# Side-chain swaps in an antibody Fv against La-related protein 7

The target was the HTH La-type RNA-binding domain of mouse La-related protein 7.

Target sequence: RSRVKQVLADIAKQVDFWFGDANLHKDKFLREQIEKSRDGYVDISLLVSFNKMKKLTTDGKLIARALKSSSVVELDLEGTRIRRKKPLGERPKDE

Starting Fv, numbered sequentially along each chain: VH: QVQLQESGPGLVKPSQTLSLTCSFSGFSLKISINGVGWIRQPSGKGLEWLAHIYWDDDKDYNPSLKSRLTISKDTSKNQVSLKITSVTAADTAVYFCAHVNDNFGEFSYWGQGTLVTVSS VL: DIQMTQSTSSLSASVGDRVTITCRASQSISKSLNWYQQKPGKAVKLLIYYASNLQSGVPSRFSGSGSGTDYTLTISSLQQEDFATYFCQQSYTGSLTFGQGTKLEIK

All structures and outcomes here were predicted computationally, and none was tested at the bench.

## 1. Heavy-chain I33→K

Heavy-chain I33, in CDR-H1, rested against target D27. With lysine there, predicted binding was unchanged, and the starting design remained the parent sequence. The lysine added a salt bridge to D27, which perhaps only repaid the cost of desolvating the charges.

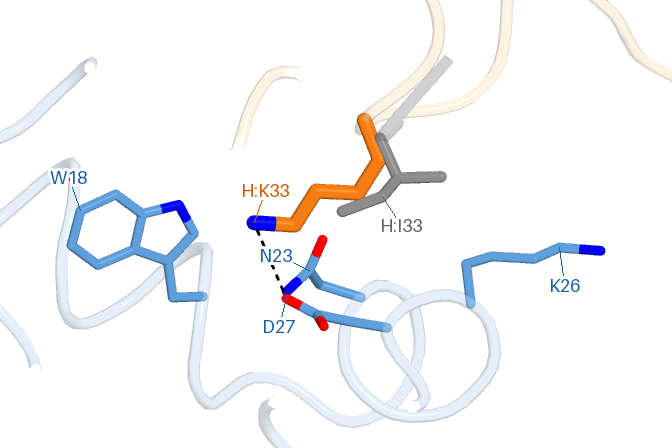
Heavy-chain I33→K, with the old side chain gray, the new one orange, and target W18, N23, K26 and D27 blue. The close-ups each come from a single predicted structure, whose polar contacts are dashed; the description keeps to bonds found in a majority of the models.

## 2. Light-chain S32→N

Light-chain S32, in CDR-L1, only grazed target S49 and K54. Asparagine made no appreciable difference to predicted affinity and was not kept. It did hydrogen-bond to K54, but may simply have replaced water as a partner.

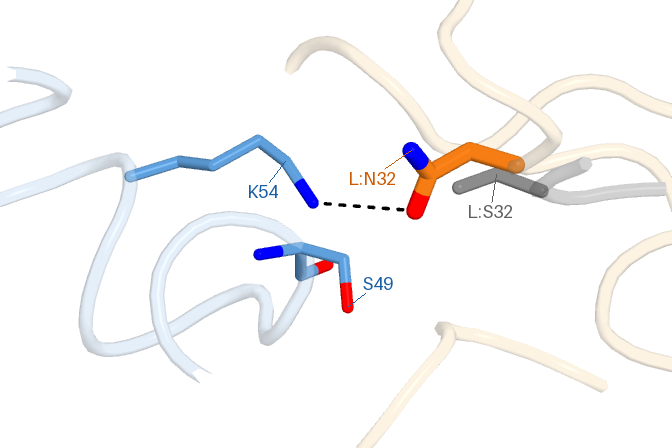
Light-chain S32→N beside target S49 and K54.

## 3. Heavy-chain W55→Y and N103→R

Heavy-chain W55 lay against target F17, while N103, in CDR-H3, hydrogen-bonded to target D27, touched F50 and paired backbones with N51. By the model, this variant was about as likely to bind as the parent sequence, which stayed.

Arginine formed a salt bridge with target D27 and kept the other contacts, but tyrosine hardly reached F17, and CDR-H1 lost contacts with target N23 and D27. Gains and losses may have cancelled.

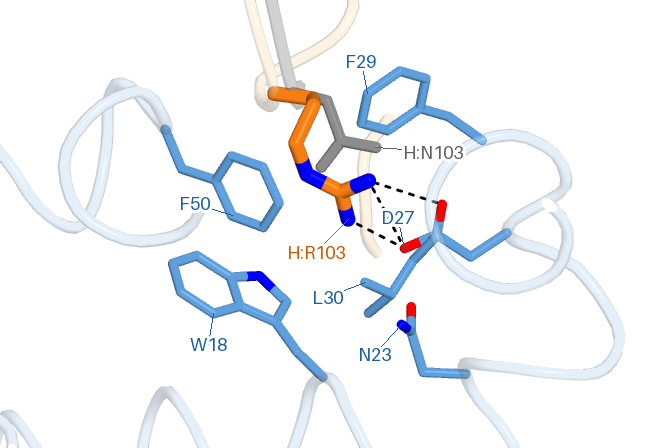
Heavy-chain N103→R among target W18, N23, D27, F29 and F50.

## 4. Heavy-chain F104→L

Heavy-chain F104, in CDR-H3, sat against target F29, S49 and F50. The swap to leucine improved predicted binding and entered the parent sequence.

Leucine gave up S49 but held both target phenylalanines. Hydrogen bonds appeared from heavy-chain N103 to target W18, light-chain Y50 to target S49, and light-chain Y92 to target K54. A smaller hydrophobe probably let the surrounding loops seat better.

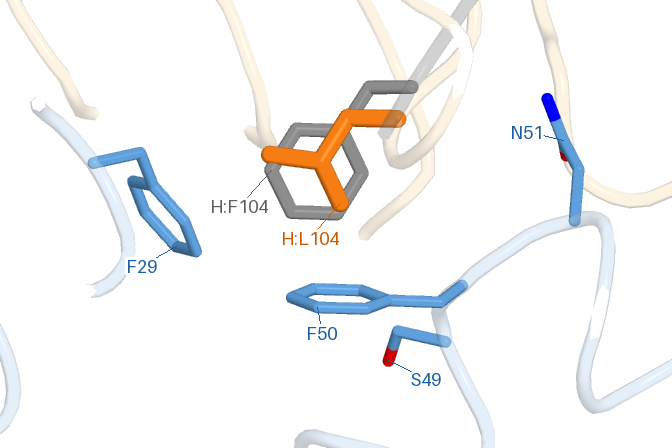
Heavy-chain F104→L with target F29, S49, F50 and N51.

## 5. Heavy-chain I33→R

Heavy-chain I33, still against target D27, became arginine. The result was a predicted loss, and the swap was dropped.

Arginine made a salt bridge to D27, but heavy-chain S32 lost target F17 and N23, and heavy-chain D102 lost its salt bridge to target K52. Since lysine had been tolerated in the earlier background, the bulky guanidinium group seemed a likelier cause than charge.

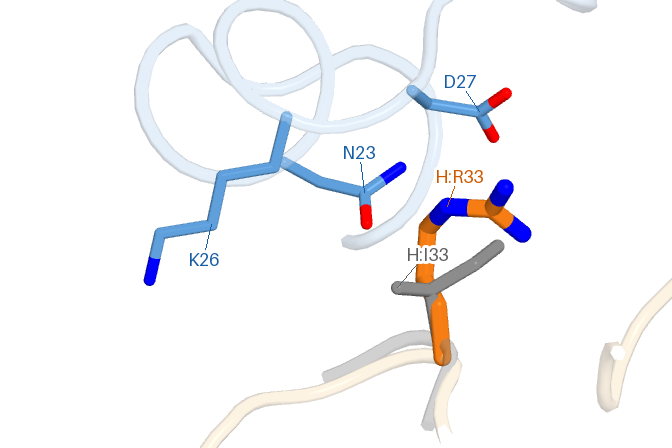
Heavy-chain I33→R near target N23, K26 and D27.

## 6. Heavy-chain I33→L

The same isoleucine beside target D27 was swapped for leucine. This was expected to enhance affinity and was carried forward.

Leucine touched both K26 and D27 on the target, although heavy-chain S32 lost its hydrogen bond to target N23. Moving the branch point away from the backbone may have given a better fit, which the added charges had apparently not supplied.

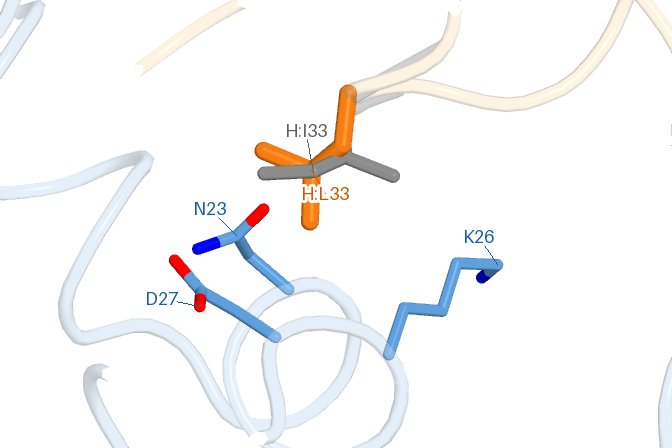
Heavy-chain I33→L near target N23, K26 and D27.

## 7. Heavy-chain Y54→F and D60→Y

In CDR-H2, Y54 brushed target N51 and K52, and D60 formed a salt bridge with target K55. Together the swaps gave a slight predicted gain, and both joined the parent sequence.

Heavy-chain Y60 traded the salt bridge for a hydrogen bond to target N51, which F54 scarcely touched. Target K26 gained a hydrogen bond from heavy-chain S32 but lost contact with heavy-chain L33. Neither swap could be credited alone.

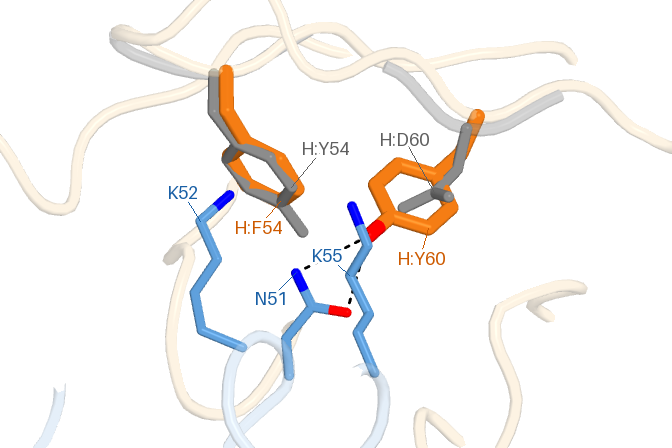
Heavy-chain D60→Y and Y54→F with target N51, K52 and K55.

## 8. Heavy-chain Y60→D and light-chain G94→L

Heavy-chain Y60 was hydrogen-bonded to target N51, whereas light-chain G94, in CDR-L3, had no lasting contact. Predicted binding was unchanged by the pair, so the parent sequence stood.

Aspartate recovered the salt bridge to target K55, and leucine leaned on the same lysine. Contacts lost at target K26, F29 and S49 may have offset this.

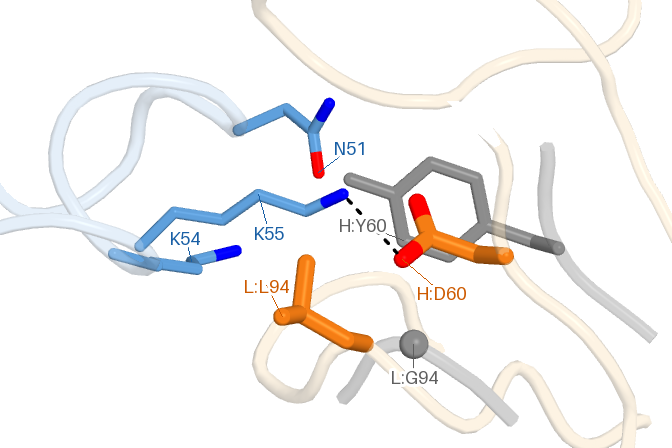
Heavy-chain Y60→D and light-chain G94→L with target N51, K54 and K55.

## 9. Heavy-chain Y60→D and D102→E, light-chain S32→N and S91→T

Heavy-chain Y60 and D102 both hydrogen-bonded to target N51, and D102 also paired with target K52. Light-chain S32 skimmed target S49 and K54, and light-chain S91 made a backbone hydrogen bond with K54. Predicted binding improved slightly, and all four swaps were kept.

Heavy-chain D60 and E102 formed salt bridges with target K55 and K52, respectively. Light-chain N32 took over target S49 from light-chain Y50, while T91 preserved the backbone bond. Glutamate's longer reach may have suited K52, but that swap was never isolated.

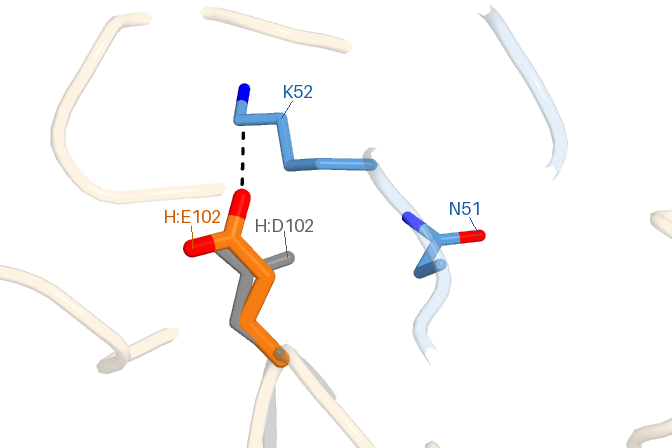
Heavy-chain D102→E beside target N51 and K52.

## 10. Heavy-chain E102→D and L104→I

Heavy-chain E102 paired with target K52, and heavy-chain L104 nestled against target F29 and F50. The model made this variant less likely to bind, and it was set aside.

Both replacements kept those partners, but the intervening N103 lost target W18, and light-chain Y92 lost its backbone bond with target K54. A β-branched isoleucine might have shifted CDR-H3, though the shorter acid could also have been responsible.

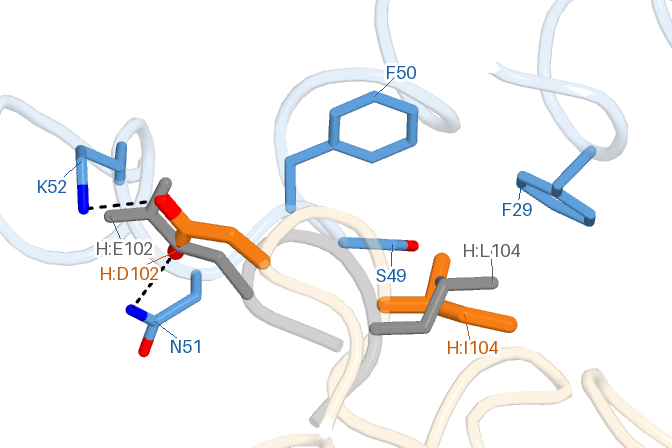
Heavy-chain L104→I and E102→D with target F29, F50, N51 and K52.

## 11. Light-chain Y92→W

Light-chain Y92 held target K54 through a backbone hydrogen bond. Tryptophan left predicted affinity about level and was not adopted.

The larger ring lay against target V48 and K54, and the backbone bond survived. However, heavy-chain D58 lost its salt bridge to target K52 and heavy-chain N103 its packing against target W18, possibly cancelling any benefit.

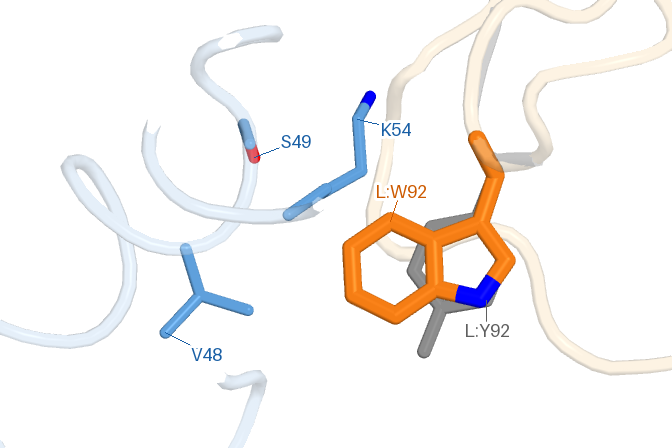
Light-chain Y92→W beside target V48, S49 and K54.

## 12. Heavy-chain L33→I and N34→D, light-chain N32→S and S95→T

Heavy-chain L33 touched target D27, and light-chain N32 hydrogen-bonded to target S49. Heavy-chain N34 and light-chain S95 had no consistent target partner. The combination was expected to reduce affinity and was discarded.

Heavy-chain D34 gained a salt bridge to target K26, and I33 touched both K26 and D27. Light-chain S32 largely released target S49, light-chain Y50 lost target F29, and light-chain T95 stayed clear. Giving up leucine plausibly contributed, given variant 6, but the cause was not isolated.

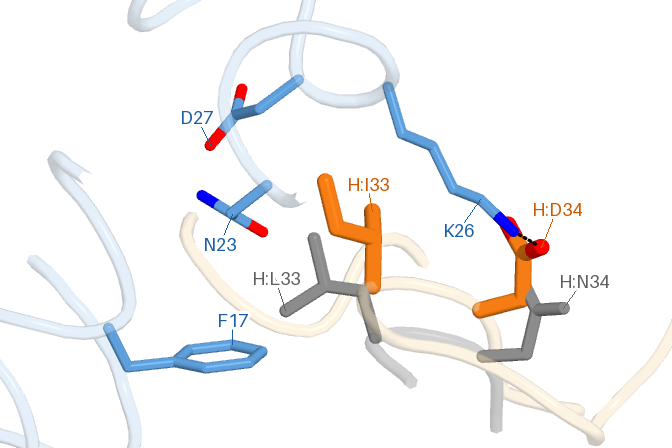
Heavy-chain L33→I and N34→D with target F17, N23, K26 and D27.

## 13. Light-chain N32→S

Light-chain N32, hydrogen-bonded to target S49, was returned to serine on its own. Predicted binding held steady, and the parent sequence kept asparagine. Serine made only glancing contacts, but light-chain Y50 reclaimed S49, suggesting that either residue could serve that site.

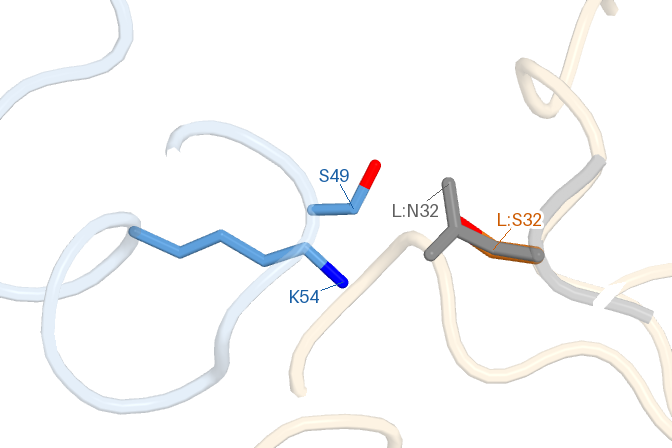
Light-chain N32→S beside target S49 and K54.

## 14. Heavy-chain D58→W, D60→S and E102→S, light-chain Y92→W

The three heavy-chain acids shared salt bridges to target K52 and K55, while light-chain Y92 had its backbone bond with target K54. Predicted binding was reduced, and the parent sequence was retained.

Heavy-chain W58 spread across target N51, K52 and K55, heavy-chain S60 lost contact, and heavy-chain S102 made only a backbone hydrogen bond with N51. Because the light-chain swap was neutral alone, stripping the acids from around the lysines was the likeliest cause.

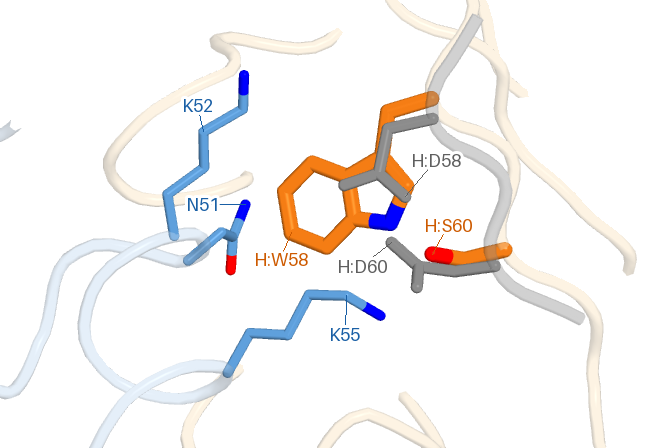
Heavy-chain D58→W and D60→S with target N51, K52 and K55.

## The best design and what the predictions favored

Variant 9 was the best overall, with a confidently modelled interface and a large predicted gain over the start. It carried heavy-chain I33→L, Y54→F, D102→E and F104→L, plus light-chain S32→N and S91→T.

Final sequence: VH: QVQLQESGPGLVKPSQTLSLTCSFSGFSLKISLNGVGWIRQPSGKGLEWLAHIFWDDDKDYNPSLKSRLTISKDTSKNQVSLKITSVTAADTAVYFCAHVNENLGEFSYWGQGTLVTVSS VL: DIQMTQSTSSLSASVGDRVTITCRASQSISKNLNWYQQKPGKAVKLLIYYASNLQSGVPSRFSGSGSGTDYTLTISSLQQEDFATYFCQQTYTGSLTFGQGTKLEIK

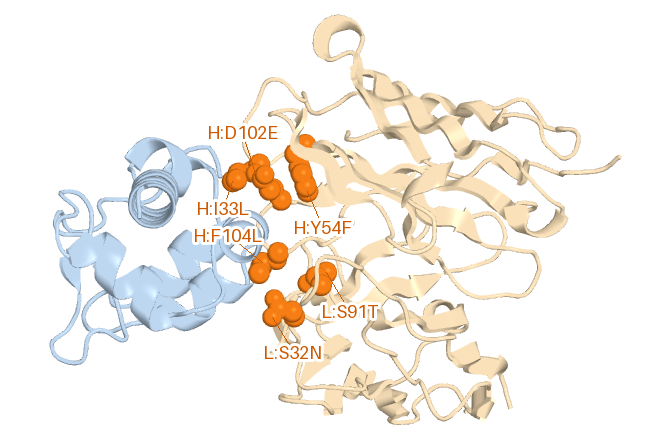
The final complex, with the target pale blue, the binder pale orange and the side chains that differ from the start as orange spheres.

The predictions favored leucine at heavy-chain 104 against target F29 and F50, with light-chain Y49 and Y50 also covering F29, and another leucine at heavy-chain 33 beside target D27. Heavy-chain N103 supplied polar links to target W18, D27 and N51. Target K52 and K55 appeared to want acids, provided by heavy-chain D56, D58, D60 and E102, although position 60 also accepted tyrosine. Light-chain 91 and 92 held target K54 through backbone bonds, and light-chain 32 and 92 tolerated the alternatives tried.

The predictions argued against arginine at heavy-chain 33, phenylalanine at heavy-chain 104, the heavy-chain D102 and I104 pairing, and removing several acids together. They gave little reward for an extra salt bridge or hydrogen bond alone, and favored well-fitting hydrophobic side chains alongside an acidic cluster.